A phenylalanine on one strand of isoleucyl-tRNA synthetase lies at the heart of the site considered here, in a hydrophobic patch where that strand meets a helix. Acidic side chains border the patch, and a 90-residue minibinder lays its β-sheet across it.

Target sequence: MYVDIFKSKFSEADFDLENTETAIEKFQDDINEYIGELENDDYEIIKTEFKLFDDGRVIAIVVSD

Starting binder: SNKTKHKIVLSKLMLDKDGNKAIVFIEKIESEKVIAYSIVIIVLKDGEQIEYQVDVEEPNDGVELSDEELLEKLLKLAEDAMKEVGLLDN

Here is the predicted structure of the unmutated complex.
Amino acid sequence: MYVDIFKSKFSEADFDLENTETAIEKFQDDINEYIGELENDDYEIIKTEFKLFDDGRVIAIVVSD
Amino acid sequence: SNKTKHKIVLSKLMLDKDGNKAIVFIEKIESEKVIAYSIVIIVLKDGEQIEYQVDVEEPNDGVELSDEELLEKLLKLAEDAMKEVGLLDN
Repeated sequence: MYVDIFKSKFSEADFDLENTETAIEKFQDDINEYIGELENDDYEIIKTEFKLFDDGRVIAIVVSD
Repeated sequence: SNKTKHKIVLSKLMLDKDGNKAIVFIEKIESEKVIAYSIVIIVLKDGEQIEYQVDVEEPNDGVELSDEELLEKLLKLAEDAMKEVGLLDN
């Protein structure tokens, strides 16, 4: 069982719907690149979890086996 | 073995009807017979994180959507999920 953690921080300006899509898109792309590498190596994704904190931190947790 | 494929297909910063900040993530979980969408909504209210999850399943008929069709579907799933949990008006 493997656990990997992705972290990003969005400022209040990043919560402006016009200006923040690039930052969240990069976060998503990084996670998907990792998931793709795992699946190419025949690992199974067990779950993906997300956490958002009041200071703008976002954490993704990917669990595989 | 019987594998599923996972992909985050939407990650979107939104505001709820009261102006609270929210993030919507949609994970597509594709198996041979079923496509599942896990829609996770995390909203910040008064310094507290509140998490909602809406799950939608459909048969996997093997038909691929264009990028435009898929985005339109995903945005509707996000909006419908926000409405279902009371964060947007119907």

That central residue is the target's Phe50, and the binder's Ile8, Phe25 and Ile42 all rest against it. Every structure below is a model, and each gain, loss or preservation of binding is computed rather than measured. Each step makes its substitutions in the best design so far and is compared with that design.

## Step 1: L13K and I23L

The binder's Leu13, on its first strand, packs against the target's Phe15, Thr20 and Ile24, while Ile23, on the second strand, touches the target's Leu52. Together, L13K and I23L are predicted to be deleterious and are dropped.

Lys13 hydrogen-bonds to the target backbone at Asp14, Asp16 and Asn19, and Leu23 trades Leu52 for Phe10 and Phe15. Placing a charge among hydrophobic groups may cost more than the new bonds repay, though either substitution could be responsible.

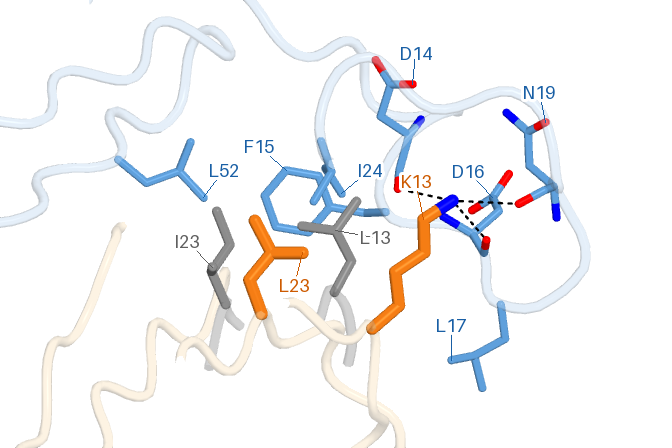
L13K and I23L near the target's Asp14, Phe15, Ile24 and Leu52, with old side chains gray, new ones orange and target residues blue. Dashes in these pictures mark polar contacts in a single prediction; only those that persist from model to model count as bonds in the text.

## Step 2: I23F

I23F puts an aromatic ring in place of the isoleucine that contacts the target's Leu52. The substitution is predicted to be neutral, so Ile23 stays.

The ring keeps Leu52 and also reaches the target's Phe10 and Ile24. Elsewhere, the binder's Ser11 stops packing on Gln28, and its Glu27 loses a hydrogen bond to Thr48. The gains and losses may simply cancel.

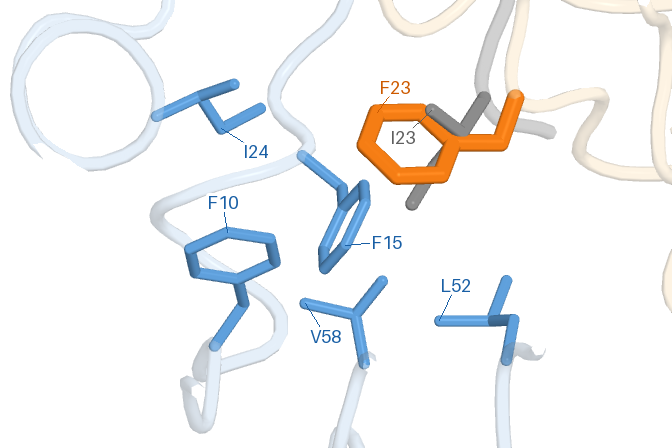
I23F with the target's Phe10, Phe15, Ile24, Leu52 and Val58.

## Step 3: G47N

Gly47 sits in a binder loop and has no lasting contact with the target. The calculation favors G47N, which joins the best design so far.

Asn47 only grazes the target's Asp54, too little to explain the gain. A neutral amide is a reasonable neighbor for a carboxylate, and asparagine often suits turns, so the loop's shape may be involved.

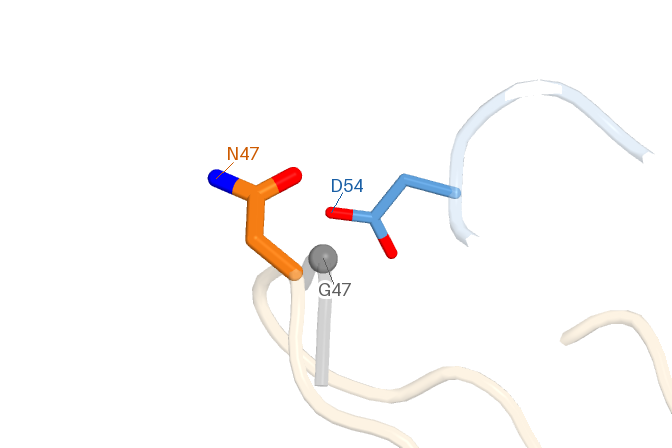
G47N beside the target's Asp54.

## Step 4: F25M and E48L

Phe25, on the binder's second strand, lies against the target's Ile24, Phe27 and Phe50. Glu48, on the fourth strand, makes no consistent contact. With F25M and E48L, the design is expected to be a much weaker binder, and both are discarded.

The variant cannot be placed on the target with confidence. A flexible methionine may be a poor replacement for a flat ring among aromatic neighbors, but its effect cannot be separated from that of E48L.

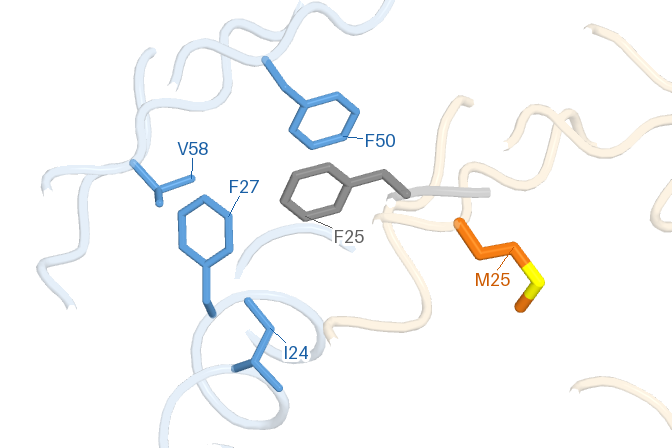
F25M, laid onto the earlier design's pose, with the target's Ile24, Phe27, Phe50 and Val58.

## Step 5: Q49Y

Q49Y replaces a fourth-strand glutamine that packs on the target's Lys51 and Leu52 and hydrogen-bonds to the Leu52 backbone. It is computed to be strongly unfavorable, and Gln49 remains.

Tyr49 touches the target's Leu52 and Gly56 but bonds to the backbone of Phe10 instead. The binder shifts, and its Lys21 loses a salt bridge to the target's Glu12. Glutamine's amide probably holds the edge of the target strand in a way the bulkier phenol cannot.

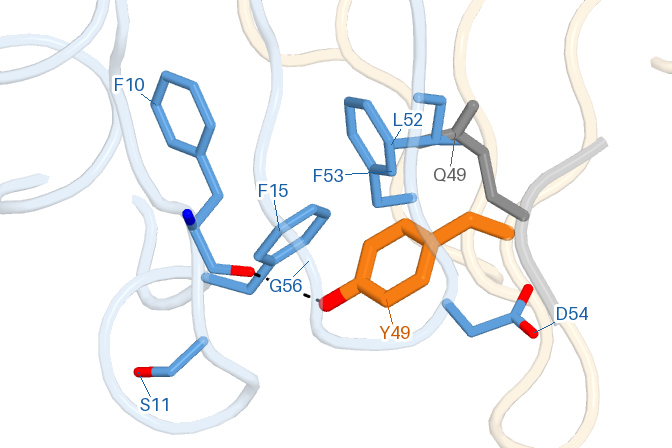
Q49Y, with the old binder laid onto the new pose, near the target's Phe10, Leu52 and Gly56.

## Step 6: M14N and V40I

The binder's Met14, on the first strand, brushes the target's Phe15, and Val40, on the third, just reaches Phe50. Combining M14N with V40I gives a far poorer predicted binder, so neither is kept.

Neither new side chain holds a contact. The pose moves, taking the binder's His6 off the target's Ile45 and its Ile8 off Gln28. Such light original contacts hardly explain the loss. One or both substitutions may disturb the binder's own sheet.

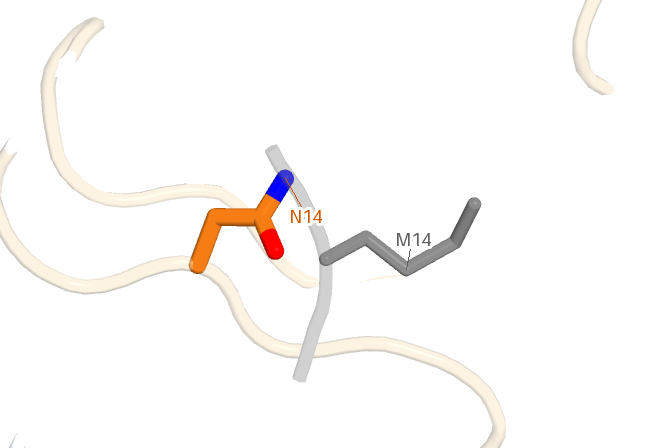
M14N, with no target residue close enough to be drawn.

## Step 7: F25L

F25L changes only the binder ring that meets the target's Ile24, Phe27 and Phe50. The calculation strongly disfavors it, and Phe25 is retained.

No reliable pose emerges. Leucine is hydrophobic too, so hydrophobicity alone seems insufficient here. The ring's reach and flat face are the likely missing features.

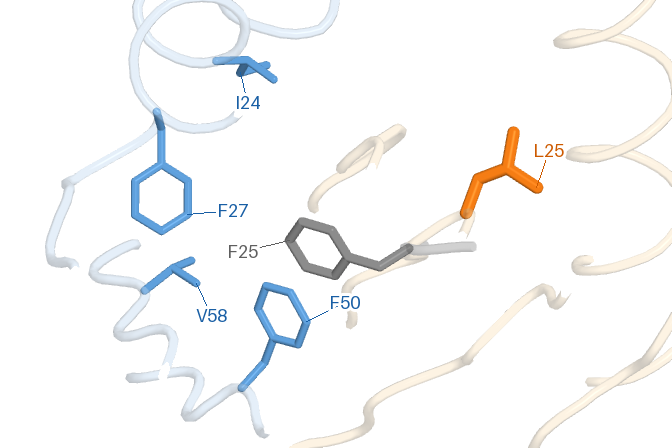
F25L with the target's Ile24, Phe27, Phe50 and Val58.

## Step 8: F25V

Valine is small, branched and well suited to strands. F25V puts it in place of the same ring, the partner of the target's Ile24, Phe27 and Phe50. This substitution is predicted to be highly deleterious and is set aside.

Val25 makes no stable contact, and the binder settles in a different position, with its His6 parted from the target's Ile45. A side chain this short probably cannot bridge the gap to the aromatic patch.

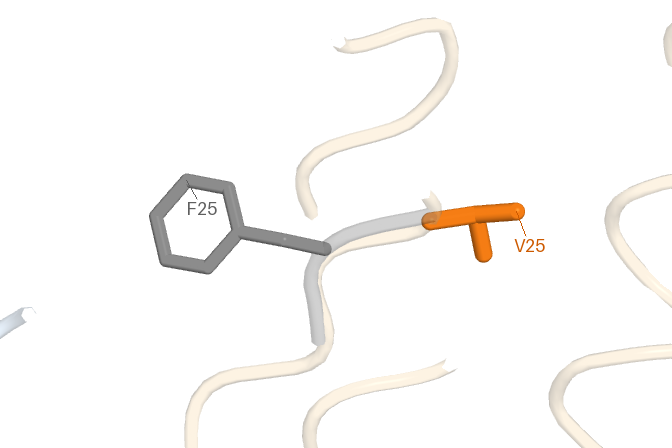
F25V, with the old binder laid onto the new pose and no target residue close enough to be drawn.

## Step 9: I8V

Ile8, on the binder's first strand, packs against the target's Gln28, Ile31 and Phe50, while its backbone hydrogen-bonds to Gln28 and Asn32. I8V removes a single carbon. The result is a poorer predicted binder, so isoleucine stays.

Val8 preserves the hydrogen bonds and the packing on Gln28 but no longer reaches Ile31 or Phe50. The extra carbon apparently fills the space between the target's helix and strand.

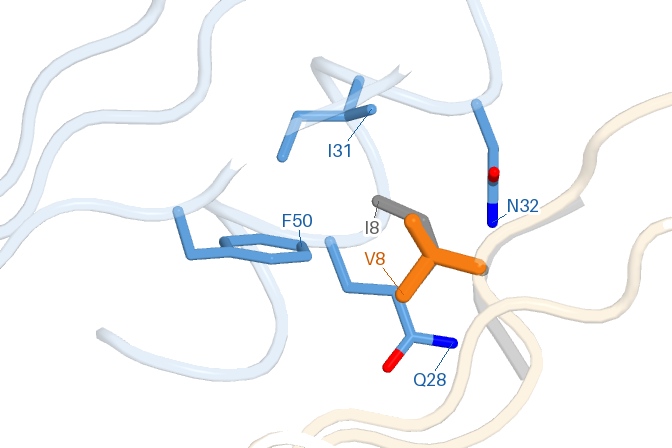
I8V with the target's Gln28, Ile31, Asn32 and Phe50.

## Step 10: K7M

The neighboring binder residue, Lys7, has only a glancing contact with the target's Asn32. K7M leaves predicted binding essentially unchanged and is not adopted.

Met7 makes the same faint contact. Consecutive side chains on a strand point opposite ways, so this one probably faces away from the patch, where its charge matters little.

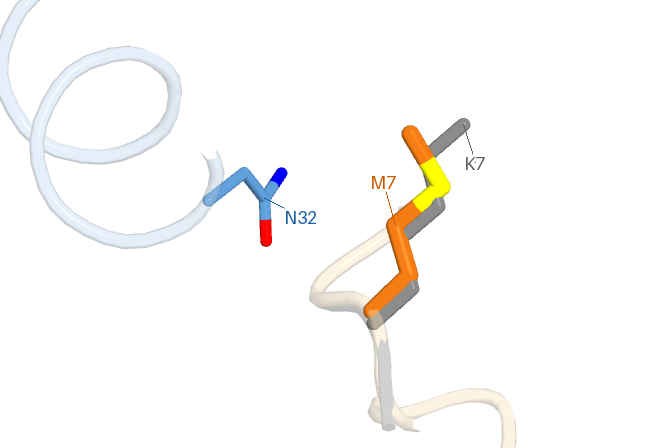
K7M beside the target's Asn32.

## Step 11: N47D

N47D turns the binder's loop amide, which sits at the fringe of the target's Asp54, into a carboxylate. The variant is expected to be a far weaker binder, and Asn47 is kept.

Asp47 has no persistent contact, and the binder's Leu44 and Leu13 lose the target's Phe53 and Asp14, respectively. Since asparagine and aspartate are nearly the same shape, repulsion from the target's Asp54 and Asp55 is the likely cause.

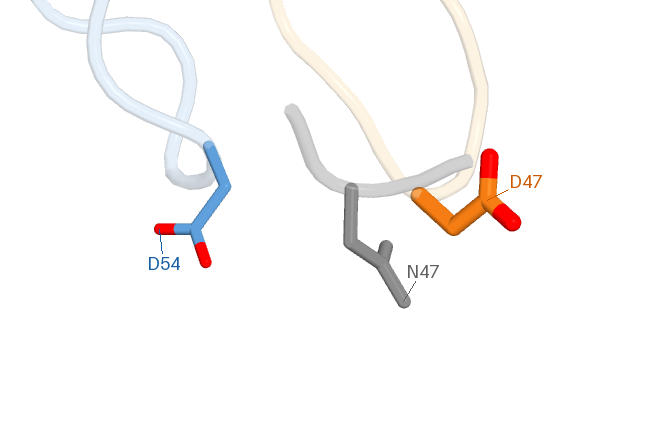
N47D near the target's Asp54.

## Step 12: E51W

Glu51, on the binder's fourth strand, lightly touches the target's Phe50. E51W is strongly disfavored by the calculation and goes no further.

Trp51 packs on the target's Leu52, but the binder's Ile23 loses that same partner. The pose shifts, and the salt bridge from the binder's Lys21 to Glu12 breaks. The large indole seems to displace existing packing instead of adding to it.

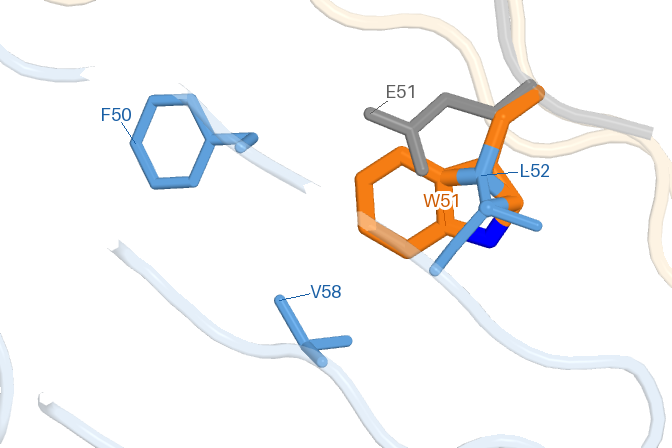
E51W, with the old binder laid onto the new pose, near the target's Phe50, Leu52 and Val58.

## Step 13: M14W and A36K

M14W replaces the binder methionine that skims the target's Phe15, and A36K changes a third-strand alanine with no regular target contact. The pair is predicted to be beneficial, and both enter the best design so far.

Trp14 packs on Leu17 in a target loop, while Lys36 finds no steady partner. The indole may cover exposed hydrophobic surface, and the lysine may complement this acidic target from a distance. Neither is tested alone, so the credit cannot be assigned.

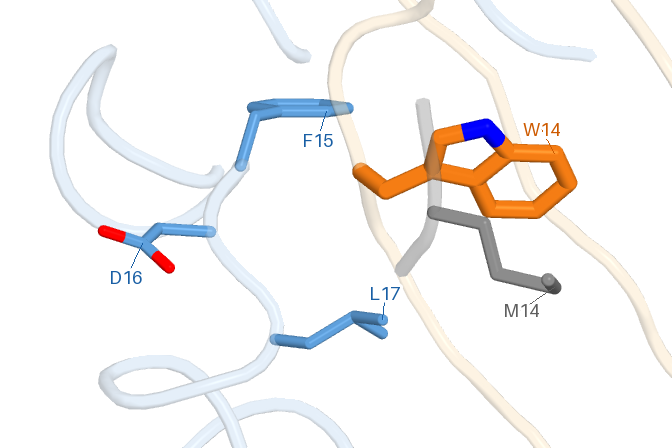
M14W with the target's Phe15, Asp16 and Leu17.

## Step 14: F25W

In the updated design, the binder's Phe25 rests on the target's Phe27 and Phe50. F25W enlarges its ring system and is computed to be neutral, so phenylalanine remains.

Trp25 keeps Phe50 and contacts the target's Glu49 instead of Phe27, while the binder's Ile23 moves from Val58 to Phe50. Set beside the leucine and valine results, this suggests that the position needs an aromatic side chain, with no further reward for size.

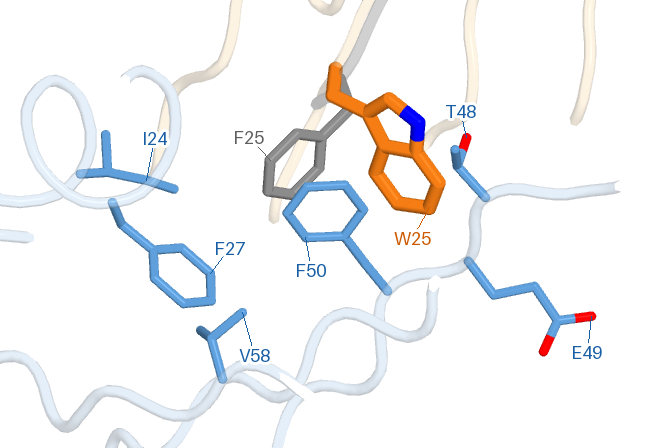
F25W with the target's Phe27, Glu49, Phe50 and Val58.

## Step 15: L44A

Leu44, on the binder's third strand, packs along the target's Leu52, Phe53 and Asp54. L44A trims it to a methyl group. This is computed to be favorable and is carried forward.

Ala44 still touches the same residues, and a backbone-to-backbone hydrogen bond appears between the binder's Leu15 and the target's Phe15. Leucine may have been too bulky, with alanine letting the sheet settle closer.

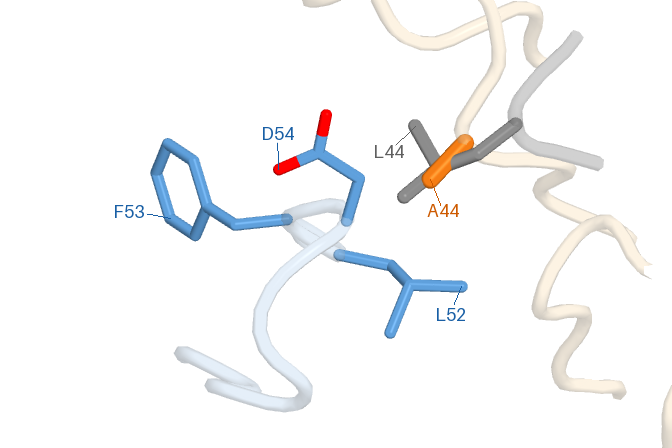
L44A against the target's Leu52, Phe53 and Asp54.

## Step 16: L15R

Besides making that backbone bond, the binder's first-strand Leu15 packs on the target's Phe15. L15R is neither favored nor disfavored by the calculation, and leucine stays.

Arg15 still packs on Phe15, forms salt bridges with the target's Glu12 and Asp16, and hydrogen-bonds to the Glu12 backbone. The backbone bond to Phe15 is gone, however. Exposed salt bridges compete with water and may only offset that loss.

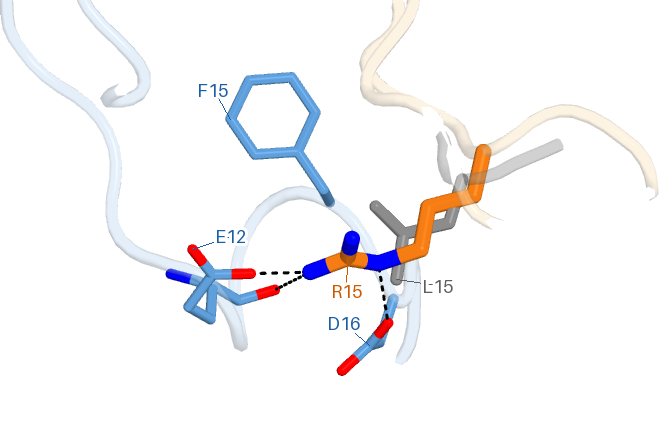
L15R with the target's Glu12, Phe15 and Asp16.

## Step 17: L10I and A44L

L10I alters a first-strand binder residue in marginal contact with the target's Gln28. A44L restores leucine where alanine meets the target's Leu52, Phe53 and Asp54. The combination is predicted to be markedly deleterious and is rejected.

Both positions keep their partners, but the binder's Leu15 loses its backbone bond to Phe15, and its Lys21 leaves the target's Asp54 and Gly56. This fits the crowding inferred in step 15, although L10I may add to the damage.

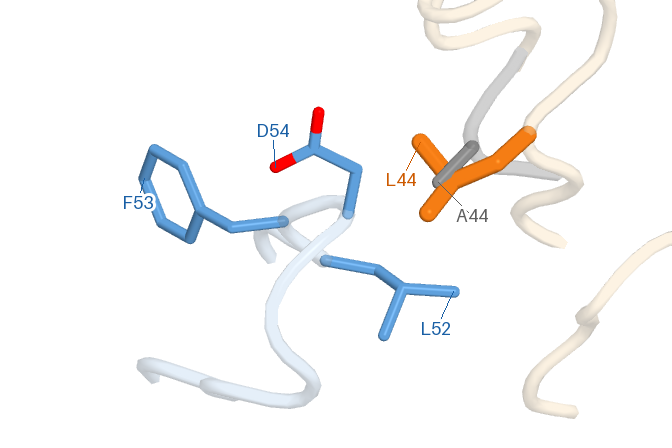
A44L against the target's Leu52, Phe53 and Asp54.

## The resulting design

The best design overall comes from step 15 and carries M14W, A36K, L44A and G47N. It is a far better predicted binder than the starting sequence, and its interface is modelled with confidence.

Final binder: SNKTKHKIVLSKLWLDKDGNKAIVFIEKIESEKVIKYSIVIIVAKDNEQIEYQVDVEEPNDGVELSDEELLEKLLKLAEDAMKEVGLLDN

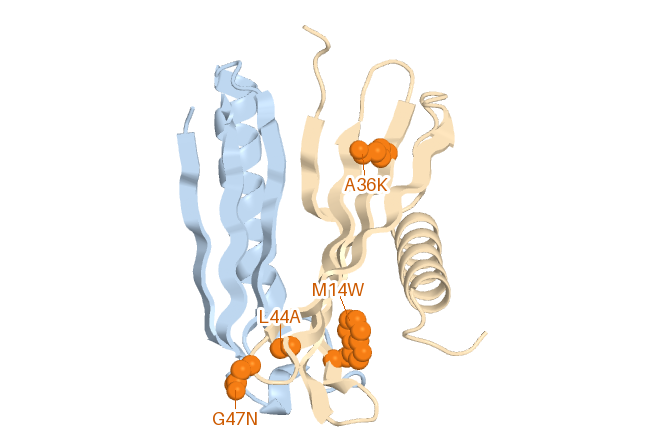
The whole final complex, with the target pale blue, the binder pale orange and side chains that differ from the start shown as orange spheres.

## What this target wants

The predictions favor a well-fitted hydrophobic center on the target's Phe50. Binder position 25 does best with an aromatic ring, either phenylalanine or tryptophan, and position 8 with the full reach of isoleucine. The binder's Leu13, Ile23 and Ile42 extend this packing across the target's Phe15 and Leu52, and position 23 also accepts phenylalanine.

Along the target's Leu52 to Asp54, the calculations prefer a small alanine at binder position 44, a neutral asparagine at 47 and a glutamine at 49 that bonds to the backbone. Trp14 and Lys36 are favored as a pair. At the rim, the binder's Lys3, Lys12 and Lys21 form modelled salt bridges with the target's Asp42, Glu21 and Glu12, though adding more through position 15 brings no predicted gain.

The substitutions to avoid are a smaller aliphatic residue at 25, valine at 8, a negative charge at 47, and bulky rings at 49 or 51.